# Fitting a nanobody to the RIMS2 C2 domain

A surface that mixes nonpolar and charged groups poses a problem of balance: a binder gains by covering the former but pays for stripping water from the latter. The C2 domain of human regulating synaptic membrane exocytosis protein 2 (RIMS2) presents such a site. Methionine, leucine and isoleucine lie among glutamates on its strands, and the neighboring loops carry charges of both signs.

Target sequence: LSGQLSIKLWFDKVGHQLIVTILGAKDLPSREDGRPRNPYVKIYFLPDRSDKNKRRTKTVKKTLEPKWNQTFIYSPVHRREFRERMLEITLWDQARVREEESEFLGEILIELETALLDDEPHWY

Starting nanobody: QLQLVESGGGLVQAGGSMRLSCAASGSLSDSIMGWHRQAPGKQRELVAAIYDRGTLYDDSVKGRFTISRDNTKNTVYLQMNSLKVEDTAVYYCARWSQTGRYRGYWGQGTQVTVSS

Backbone model:
């Protein structure tokens, strides 16, 4: 698996909000048949995997360098829970037909206690 | 470059136990290590993760699976007890840096088949 995902993270301590921006990806590999991908990103704020905490970007079709520029907010989030929380961010290639499953392209796990919460773009 | 080699998979009867191992070619310090699985017809999903401050489990395996690591052997284990047919999957070991936040390194996978 290869490619890079650009993400900004910020914690609003006063507002108790974790702010996640999924900017884009680059250097994604093509499909085995040489065709480009239809990428999207899913986010879970672990350990909660309920649909309420699931976030998903739109799918960008026919690209290996998607740009989403989508921001997601988790609230409330308190600094004291950072040791127990993790962002799971997964990259997928949406199947062309409904009957087929999306192909998993990669996963990023971010422990909040050590995360770069500086609201600057970082490649992962 | 880091290599991850899974072992320990195979065939087991429902209710049985199995231990998976993941040997890394380098140090596991400052890493998040995880086990994922992909069942037939389903998407790959995180099963368990271990990091410096704790562990995390998917709800479907809590109380039955235990992730652990041996930093002297650079090896991560997944102890699987009370196995069910729905645990049948290819299990992948993976590693992420806690800083710099790269895409993880993945092993080739090991098949676990639970028969009734």
């Amino acid at each position: 698996l290869s490619g890079q995902l650009s993400i900004k993270l910020w914690f609003d301590k006063v507002g108790h909000q974790l702010i996640v921006t999924i900017l884009g990806a680059k250097d994604l590999p093509s499909r085995e048949d040489g065709r480009p991908r239809n990428p999207y990103v899913k986010i879970y704020f672990l350990p909660d995997r309920s649909d309420k905490n699931k976030r998903r970007t739109k799918t960008v079709k026919k690209t290996l360098e998607p740009k989403w520029n989508q921001t997601f907010i988790y609230s409330p989030v308190h600094r004291r829970e950072f040791r127990e929380r993790m962002l799971e961010i997964t990259l997928w290639d949406q199947a062309r037909v409904r009957e087929e499953e999306s192909e998993f392209l990669g996963e990023i796990l971010i422990e909040l206690e050590t995360a770069l919460l500086d609201d600057e773009p970082h490649w992962y | 470059q880091l290599q991850l080699v899974e072992s320990g998979g195979g065939l087991v009867q429902a209710g049985g136990s199995m231990r998976l191992s993941c040997a890394a070619s380098g140090s596991l310090s400052d890493s998040i290590m995880g086990w994922h699985r992909q069942a037939p017809g389903k998407q790959r999903e995180l099963v368990a993760a271990i990091y410096d401050r704790g562990t995390l489990y998917d709800d479907s395996v809590k109380g039955r699976f235990t992730i652990s690591r041996d930093n002297t052997k650079n090896t991560v284990y997944l102890q699987m007890n009370s196995l069910k047919v729905e645990d049948t999957a290819v299990y992948y070991c993976a590693r992420w840096s806690q800083t710099g936040r790269y895409r993880g390194y993945w092993g080739q996978g090991t098949q676990v088949t639970v028969s009734s």

All structures and binding changes described here are computational predictions, not experimental observations. Numbering runs sequentially along each chain and follows no antibody scheme. Each trial makes substitutions in the incumbent, the best design so far, within the nanobody's recognition loops, CDR1 to CDR3.

## Trial 1: W96R

After W96R, the binder is predicted to bind far more loosely. In the starting design, this CDR3 tryptophan rests against target E107 and L109 and hydrogen bonds to the E107 backbone. The arginine variant finds no dependable binding geometry, which suggests that a positive charge, even near a glutamate, cannot replace the broad ring.

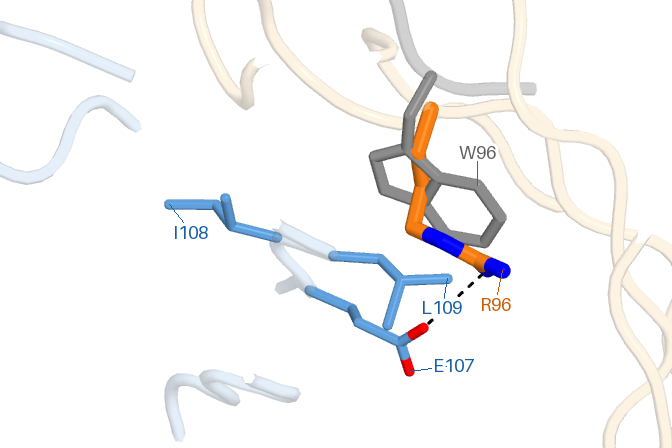
W96R beside target E107, I108 and L109, with the old side chain gray, the new one orange and target residues blue. These views use one predicted model apiece and draw its polar contacts as dashes; a bond that most other predictions lack is treated as absent in the text.

## Trial 2: Q98L

In simulations of the complex, the Q98L variant binds far less favorably than the incumbent and has no well-defined position. Q98, in CDR3, only grazes target E111 and T114. Its polar tip may suit those neighbors better than pure hydrocarbon does, but such light contact does not explain so large a loss.

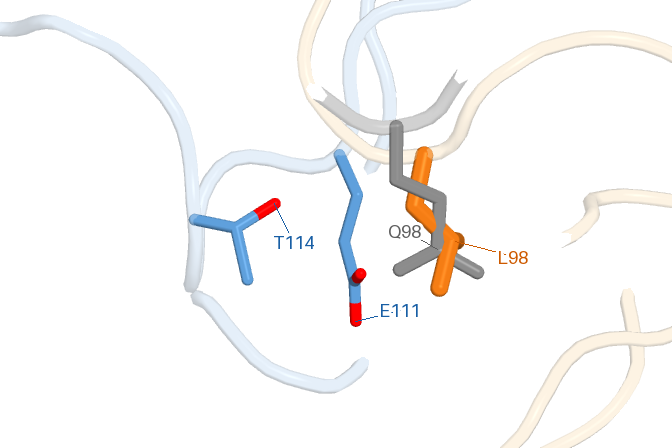
Q98L with target E111 and T114.

## Trial 3: R103F

For the R103F variant, the predicted strength of binding persists, and the substitution is not kept. The CDR3 arginine skims target S2, E107 and their surroundings, whereas phenylalanine lies against target L1, G106, E107 and I108. Contacts lost elsewhere, including binder I32 with target L109, may offset the new packing.

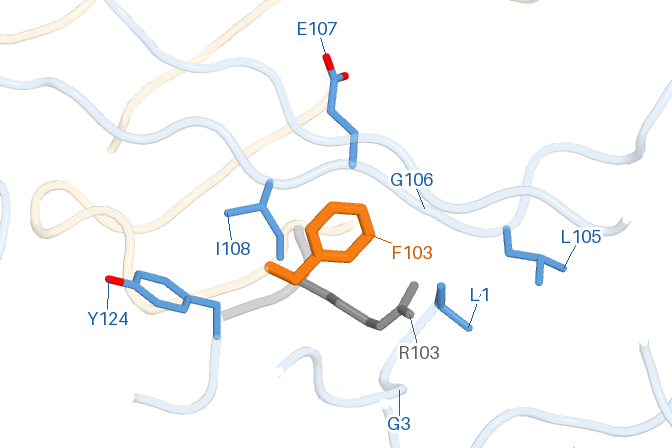
R103F among target L1, G106, E107, I108 and Y124.

## Trial 4: D58Q, R101I, Y102I and G104K

After D58Q, R101I, Y102I and G104K, the binder is expected to bind far more loosely, with no settled orientation. In the incumbent, D58 of CDR2 forms a salt bridge with target R49, and R101 of CDR3 leans on target Y124. Binder Y102 and G104 make no lasting contact. Losing the charge pair may matter, but the effects cannot be separated.

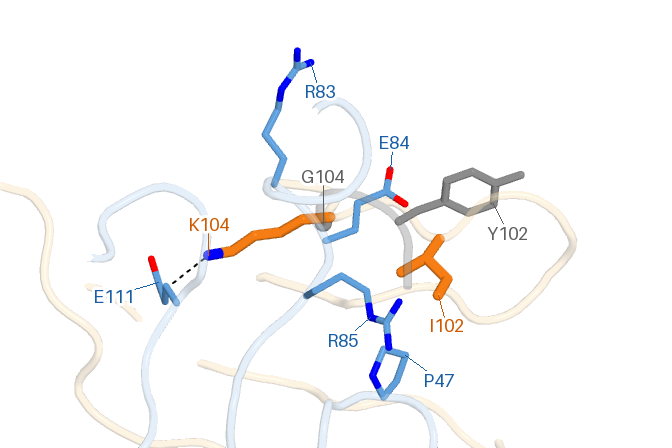
Y102I and G104K, with the old binder overlaid on the new pose, near target P47, R83, E84, R85 and E111.

## Trial 5: Y51H

In simulations, the Y51H variant binds far less favorably than the incumbent. Y51, in CDR2, covers target M86 and E111, and with histidine the binder cannot be placed reliably. The smaller, more polar ring is probably a poor partner for methionine.

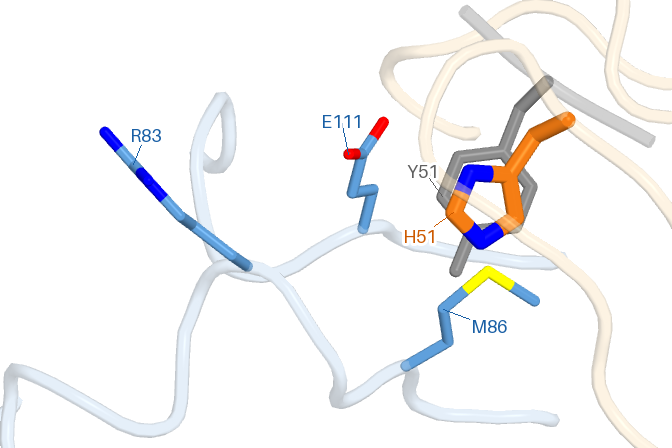
Y51H with target R83, M86 and E111.

## Trial 6: R103Y

For the R103Y variant, computed binding strength holds about level, so arginine stays. Tyrosine turns a glancing CDR3 contact with target S2 into packing. Hydrogen bonds appear elsewhere, but binder I32 leaves target M86 and binder L56 leaves target P47, apparently an even exchange.

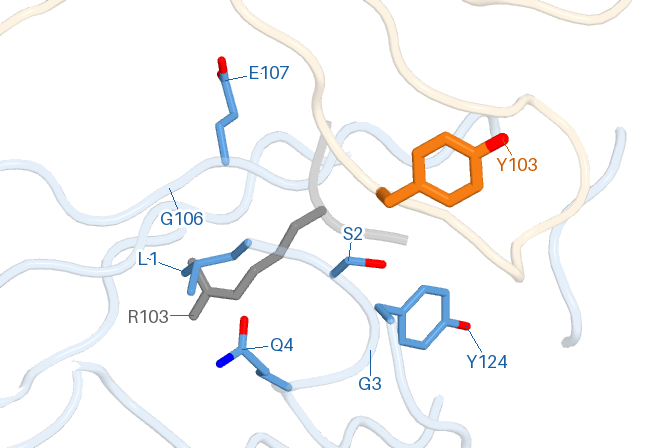
R103Y near target L1, S2, Q4, E107 and Y124.

## Trial 7: Y51L

After Y51L, the binder is predicted to bind much as before, and the starting design remains the incumbent. Although the nanobody shifts, leucine meets target M86 and E111 as tyrosine does. Set beside the histidine result, this suggests that nonpolar character matters more here than an aromatic ring.

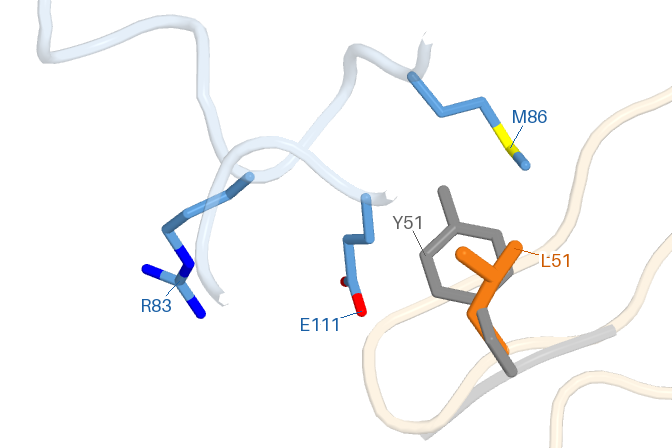
Y51L with target R83, M86 and E111.

## Trial 8: I32R, Y51F, G100P and G104Q

In the modelled complex, the variant with I32R, Y51F, G100P and G104Q binds far more favorably and becomes the incumbent. In CDR1, I32 lies against target M86 and L109, whereas arginine forms a salt bridge with target E111 and a hydrogen bond to T114. Binder F51 retains the packing against target M86 and E111. In CDR3, Q104 hydrogen bonds to target E107, where glycine has no steady partner, and P100 gives up a faint contact with target W123 and Y124.

The nanobody also shifts, bringing its framework L46 and its W96 onto target M86. Better pairing of the glutamates and fuller cover of the methionine plausibly contribute, but no single substitution can take the credit.

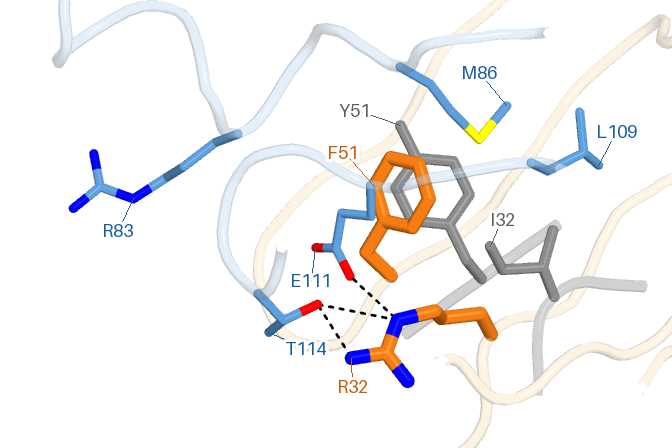
Y51F and I32R with target R83, M86, L109, E111 and T114.

## Trial 9: R32M, F51K, W96D and Q98F

For the variant with R32M, F51K, W96D and Q98F, predicted binding strength shrinks sharply, and no clear binding mode remains. The set removes the salt bridge to target E111 and puts charges where rings cover target M86. It also deletes the Q98 amide, which now hydrogen bonds to target T114 and the E111 backbone. Any of these could be costly.

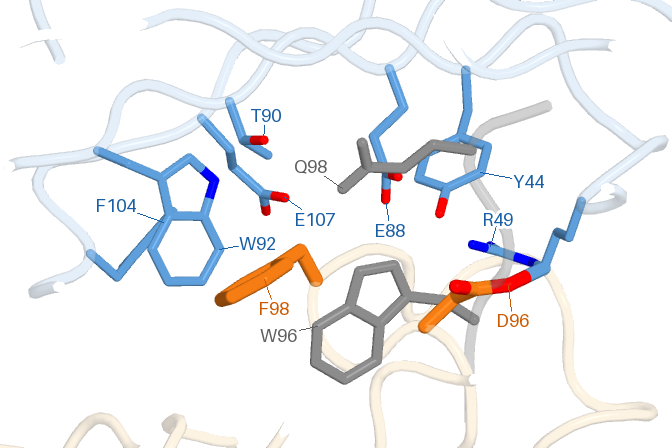
Q98F and W96D, with the old binder overlaid on the new pose, near target R49, E88, W92, F104 and E107.

## Trial 10: L56F

After L56F, the binder is expected to bind about as before, so leucine is retained. This CDR2 residue sits against target L46, P47, R85 and M86, and phenylalanine keeps all but R85. The patch seems to accept a larger nonpolar group without rewarding it.

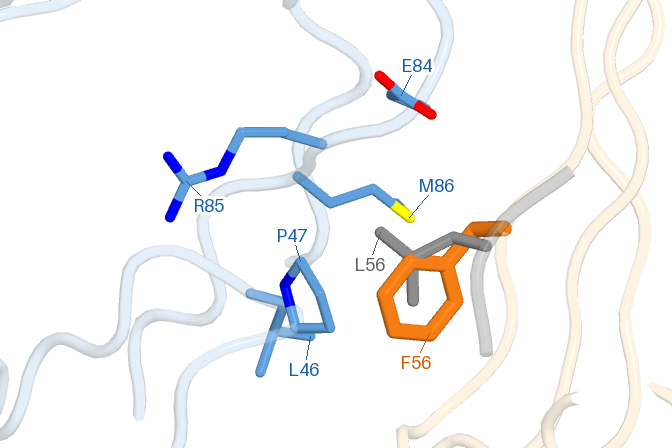
L56F with target L46, P47, E84, R85 and M86.

## Trial 11: Y102M

In simulations, the Y102M variant binds far less favorably than the incumbent and lacks a dependable orientation. Though unengaged in the starting design, Y102 of CDR3 now lies against target I108 and Y124 and hydrogen bonds to the L109 backbone. Methionine offers neither the flat ring nor the hydroxyl, and either absence may explain the loss.

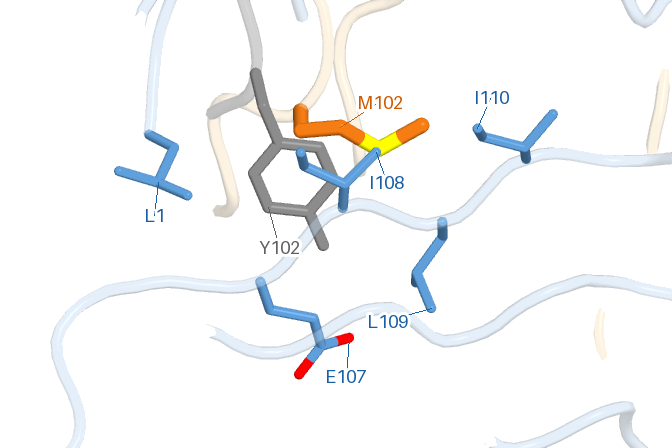
Y102M, with the old binder overlaid on the new pose, near target L1 and E107 through I110.

## Trial 12: R32I, F51Y, R103Y and Q104G

For the variant with R32I, F51Y, R103Y and Q104G, computed binding strength shrinks. The salt bridge from binder 32 to target E111 and the hydrogen bond from binder 104 to target E107 disappear. Y51 gains a hydrogen bond to the target R83 backbone, while Y103 only brushes target L1 and S2. The nanobody shifts, drawing its L46 and W96 off target M86. Since three substitutions restore starting residues, the result supports the joint value of R32, F51 and Q104.

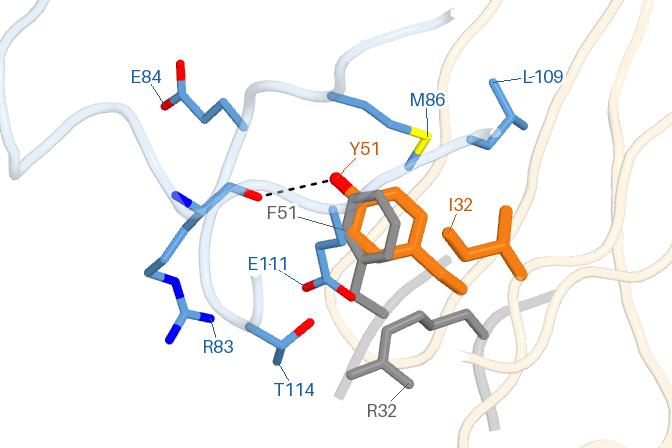
F51Y and R32I with target R83, M86, L109, E111 and T114.

## Trial 13: Y57M

After Y57M, the binder is predicted to bind slightly tighter, and the substitution is carried forward. Tyrosine and methionine at this CDR2 position both make only marginal contact with target P47, so the contacts do not explain the small gain.

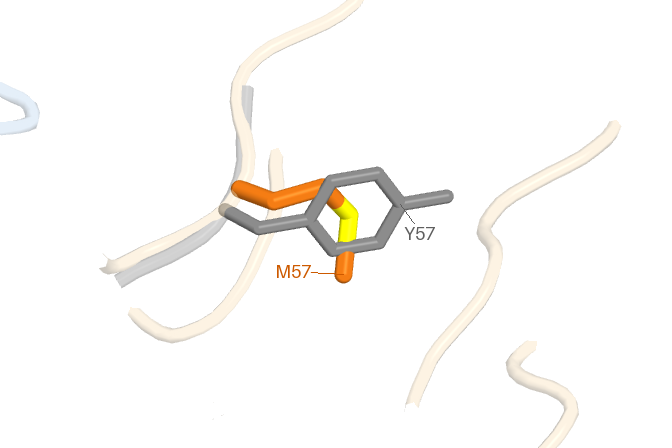
Y57M, with no target residue close enough to be drawn.

## Trial 14: W96Y, R101N, Y102D and Q104D

In the modelled complex, the variant with W96Y, R101N, Y102D and Q104D binds far less favorably than the incumbent, and its placement is uncertain. R101 scarcely reaches target Q4, but W96 covers target M86 and L109, Y102 covers target I108 and Y124, and Q104 bonds to target E107. Reduced aromatic surface and new negative charges near a glutamate are both plausible causes.

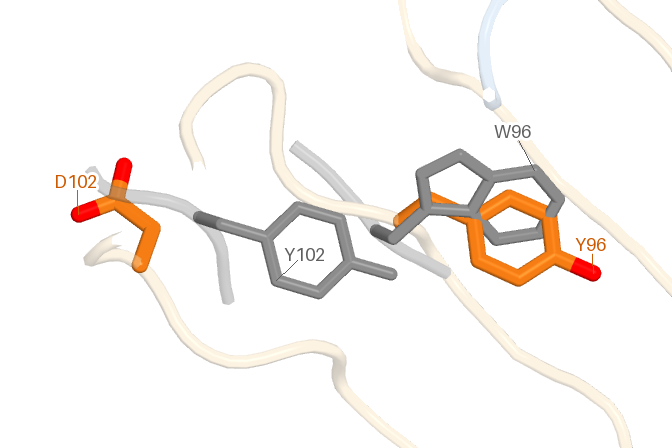
Y102D and W96Y, with the old binder overlaid on the new pose and no target residue near enough to be drawn.

## Trial 15: Q98Y

For the Q98Y variant, the predicted strength of binding grows, making it the incumbent. The glutamine it replaces only skirts target L109, I110, E111 and T114. Tyrosine settles against target I110 and Y124 and hydrogen bonds to the L109 backbone. Elsewhere, binder T55 gains a backbone-to-backbone hydrogen bond with target R83. Tyrosine may succeed by combining packing surface with a polar tip, which the leucine tried in the starting design lacks.

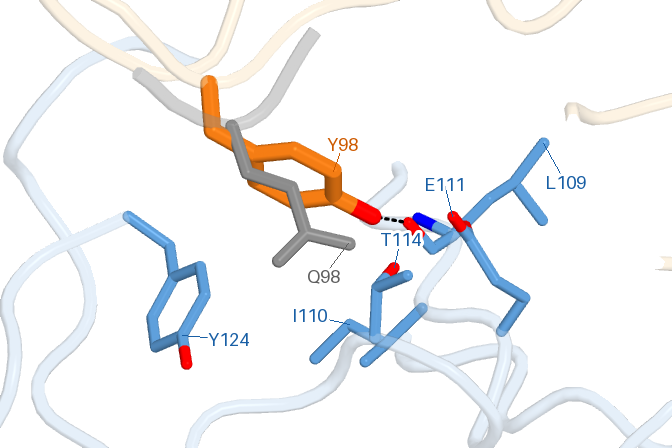
Q98Y with target L109, I110, E111, T114 and Y124.

## Trial 16: F51E

After F51E, the binder is expected to bind far more loosely, with no reliable fit. Glutamate would place a charge against target M86 and beside the like charge of target E111, both contacted by the phenylalanine. This agrees with the nonpolar preference inferred earlier.

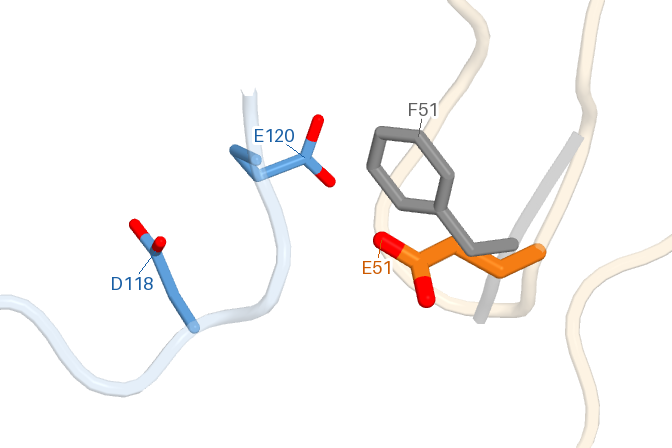
F51E, with the old binder overlaid on the new pose, near target D118 and E120.

## Trial 17: L56K

In simulations, the L56K variant binds far less favorably than the incumbent and adopts no definite position. Leucine nestles among target L46, P47, R85 and M86. Lysine there would probably have to shed water while approaching the positive charge of target R85.

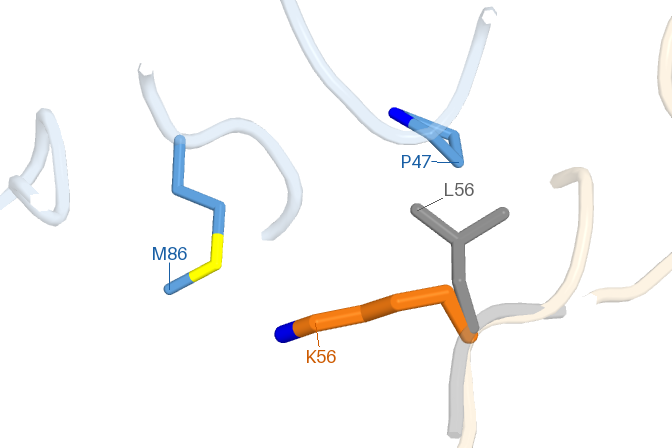
L56K, with the old binder overlaid on the new pose, near target P47 and M86.

## Trial 18: L56R

For the L56R variant, computed binding strength falls steeply, and no trustworthy arrangement replaces leucine's packing around target P47 and M86. Because bulky phenylalanine is tolerated while lysine and arginine are not, charge is a likelier obstacle than size.

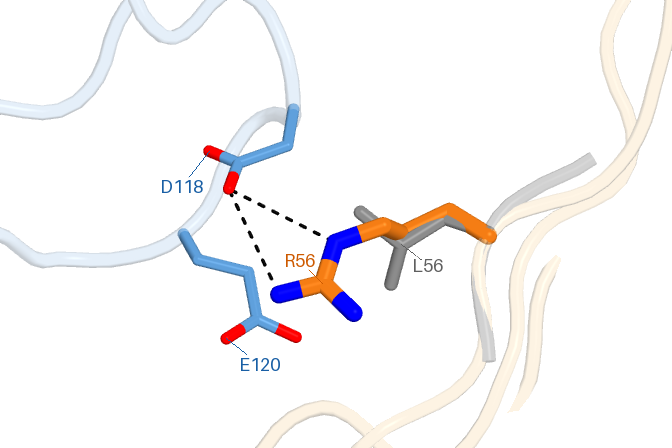
L56R, with the old binder overlaid on the new pose, near target D118 and E120.

## Trial 19: R32Y

After R32Y, the binder is predicted to bind far more loosely. Tyrosine preserves the packing against target E111 and the hydrogen bond to T114, but cannot form the salt bridge. This points to the value of arginine's charge, although binder L46 also leaves target M86 and binder T55 loses its bond to target R83.

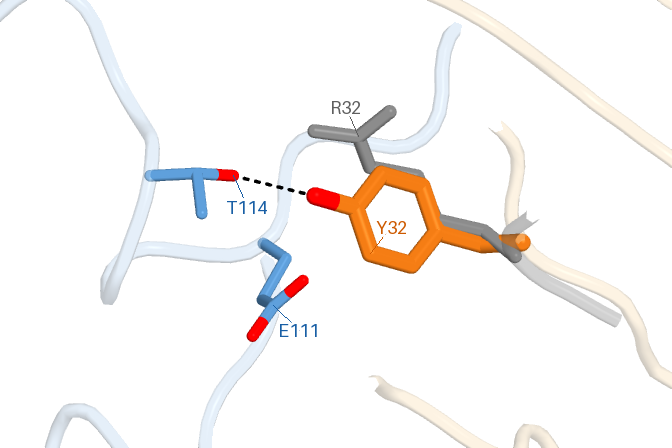
R32Y with target E111 and T114.

## The resulting design

The best design overall is the incumbent from trial 15, carrying I32R, Y51F, Y57M, Q98Y, G100P and G104Q. It is predicted to bind far more favorably than the start, through a confidently modelled interface.

Final sequence: QLQLVESGGGLVQAGGSMRLSCAASGSLSDSRMGWHRQAPGKQRELVAAIFDRGTLMDDSVKGRFTISRDNTKNTVYLQMNSLKVEDTAVYYCARWSYTPRYRQYWGQGTQVTVSS

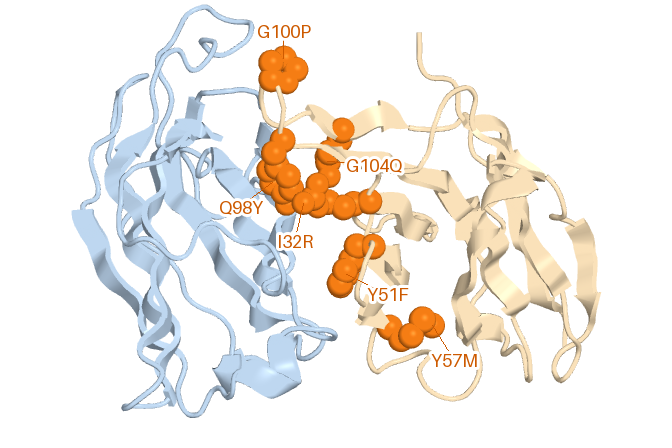
The whole final complex, with the target pale blue, the binder pale orange and side chains that differ from the start as orange spheres.

## What this target asks of a binder

The predictions favor a nonpolar center over target M86, L109 and P47, supplied by binder L46, F51, L56 and W96. Binder position 51 accommodates phenylalanine, tyrosine or leucine, and position 56 leucine or phenylalanine, while no tested replacement for W96 holds up. Alongside them, tyrosines at 98 and 102 cover target I110, I108 and Y124 and hydrogen bond to the L109 backbone.

Around this center, the favored design gives target charges a partner: binder R32 pairs with E111, D58 with R49, and Q104 with E107. Of these, only R32 is tested by a single substitution. Aromatic residues at binder 103 bring no predicted advantage, the small benefit of M57 is unexplained, and the contribution of P100 is unresolved.

The predictions disfavor glutamate or histidine at binder 51, positive charge at 56 or 96, leucine at 98, methionine at 102 and tyrosine at 32. Overall, they favor keeping charge off the nonpolar patch and placing it where the target offers an opposite charge.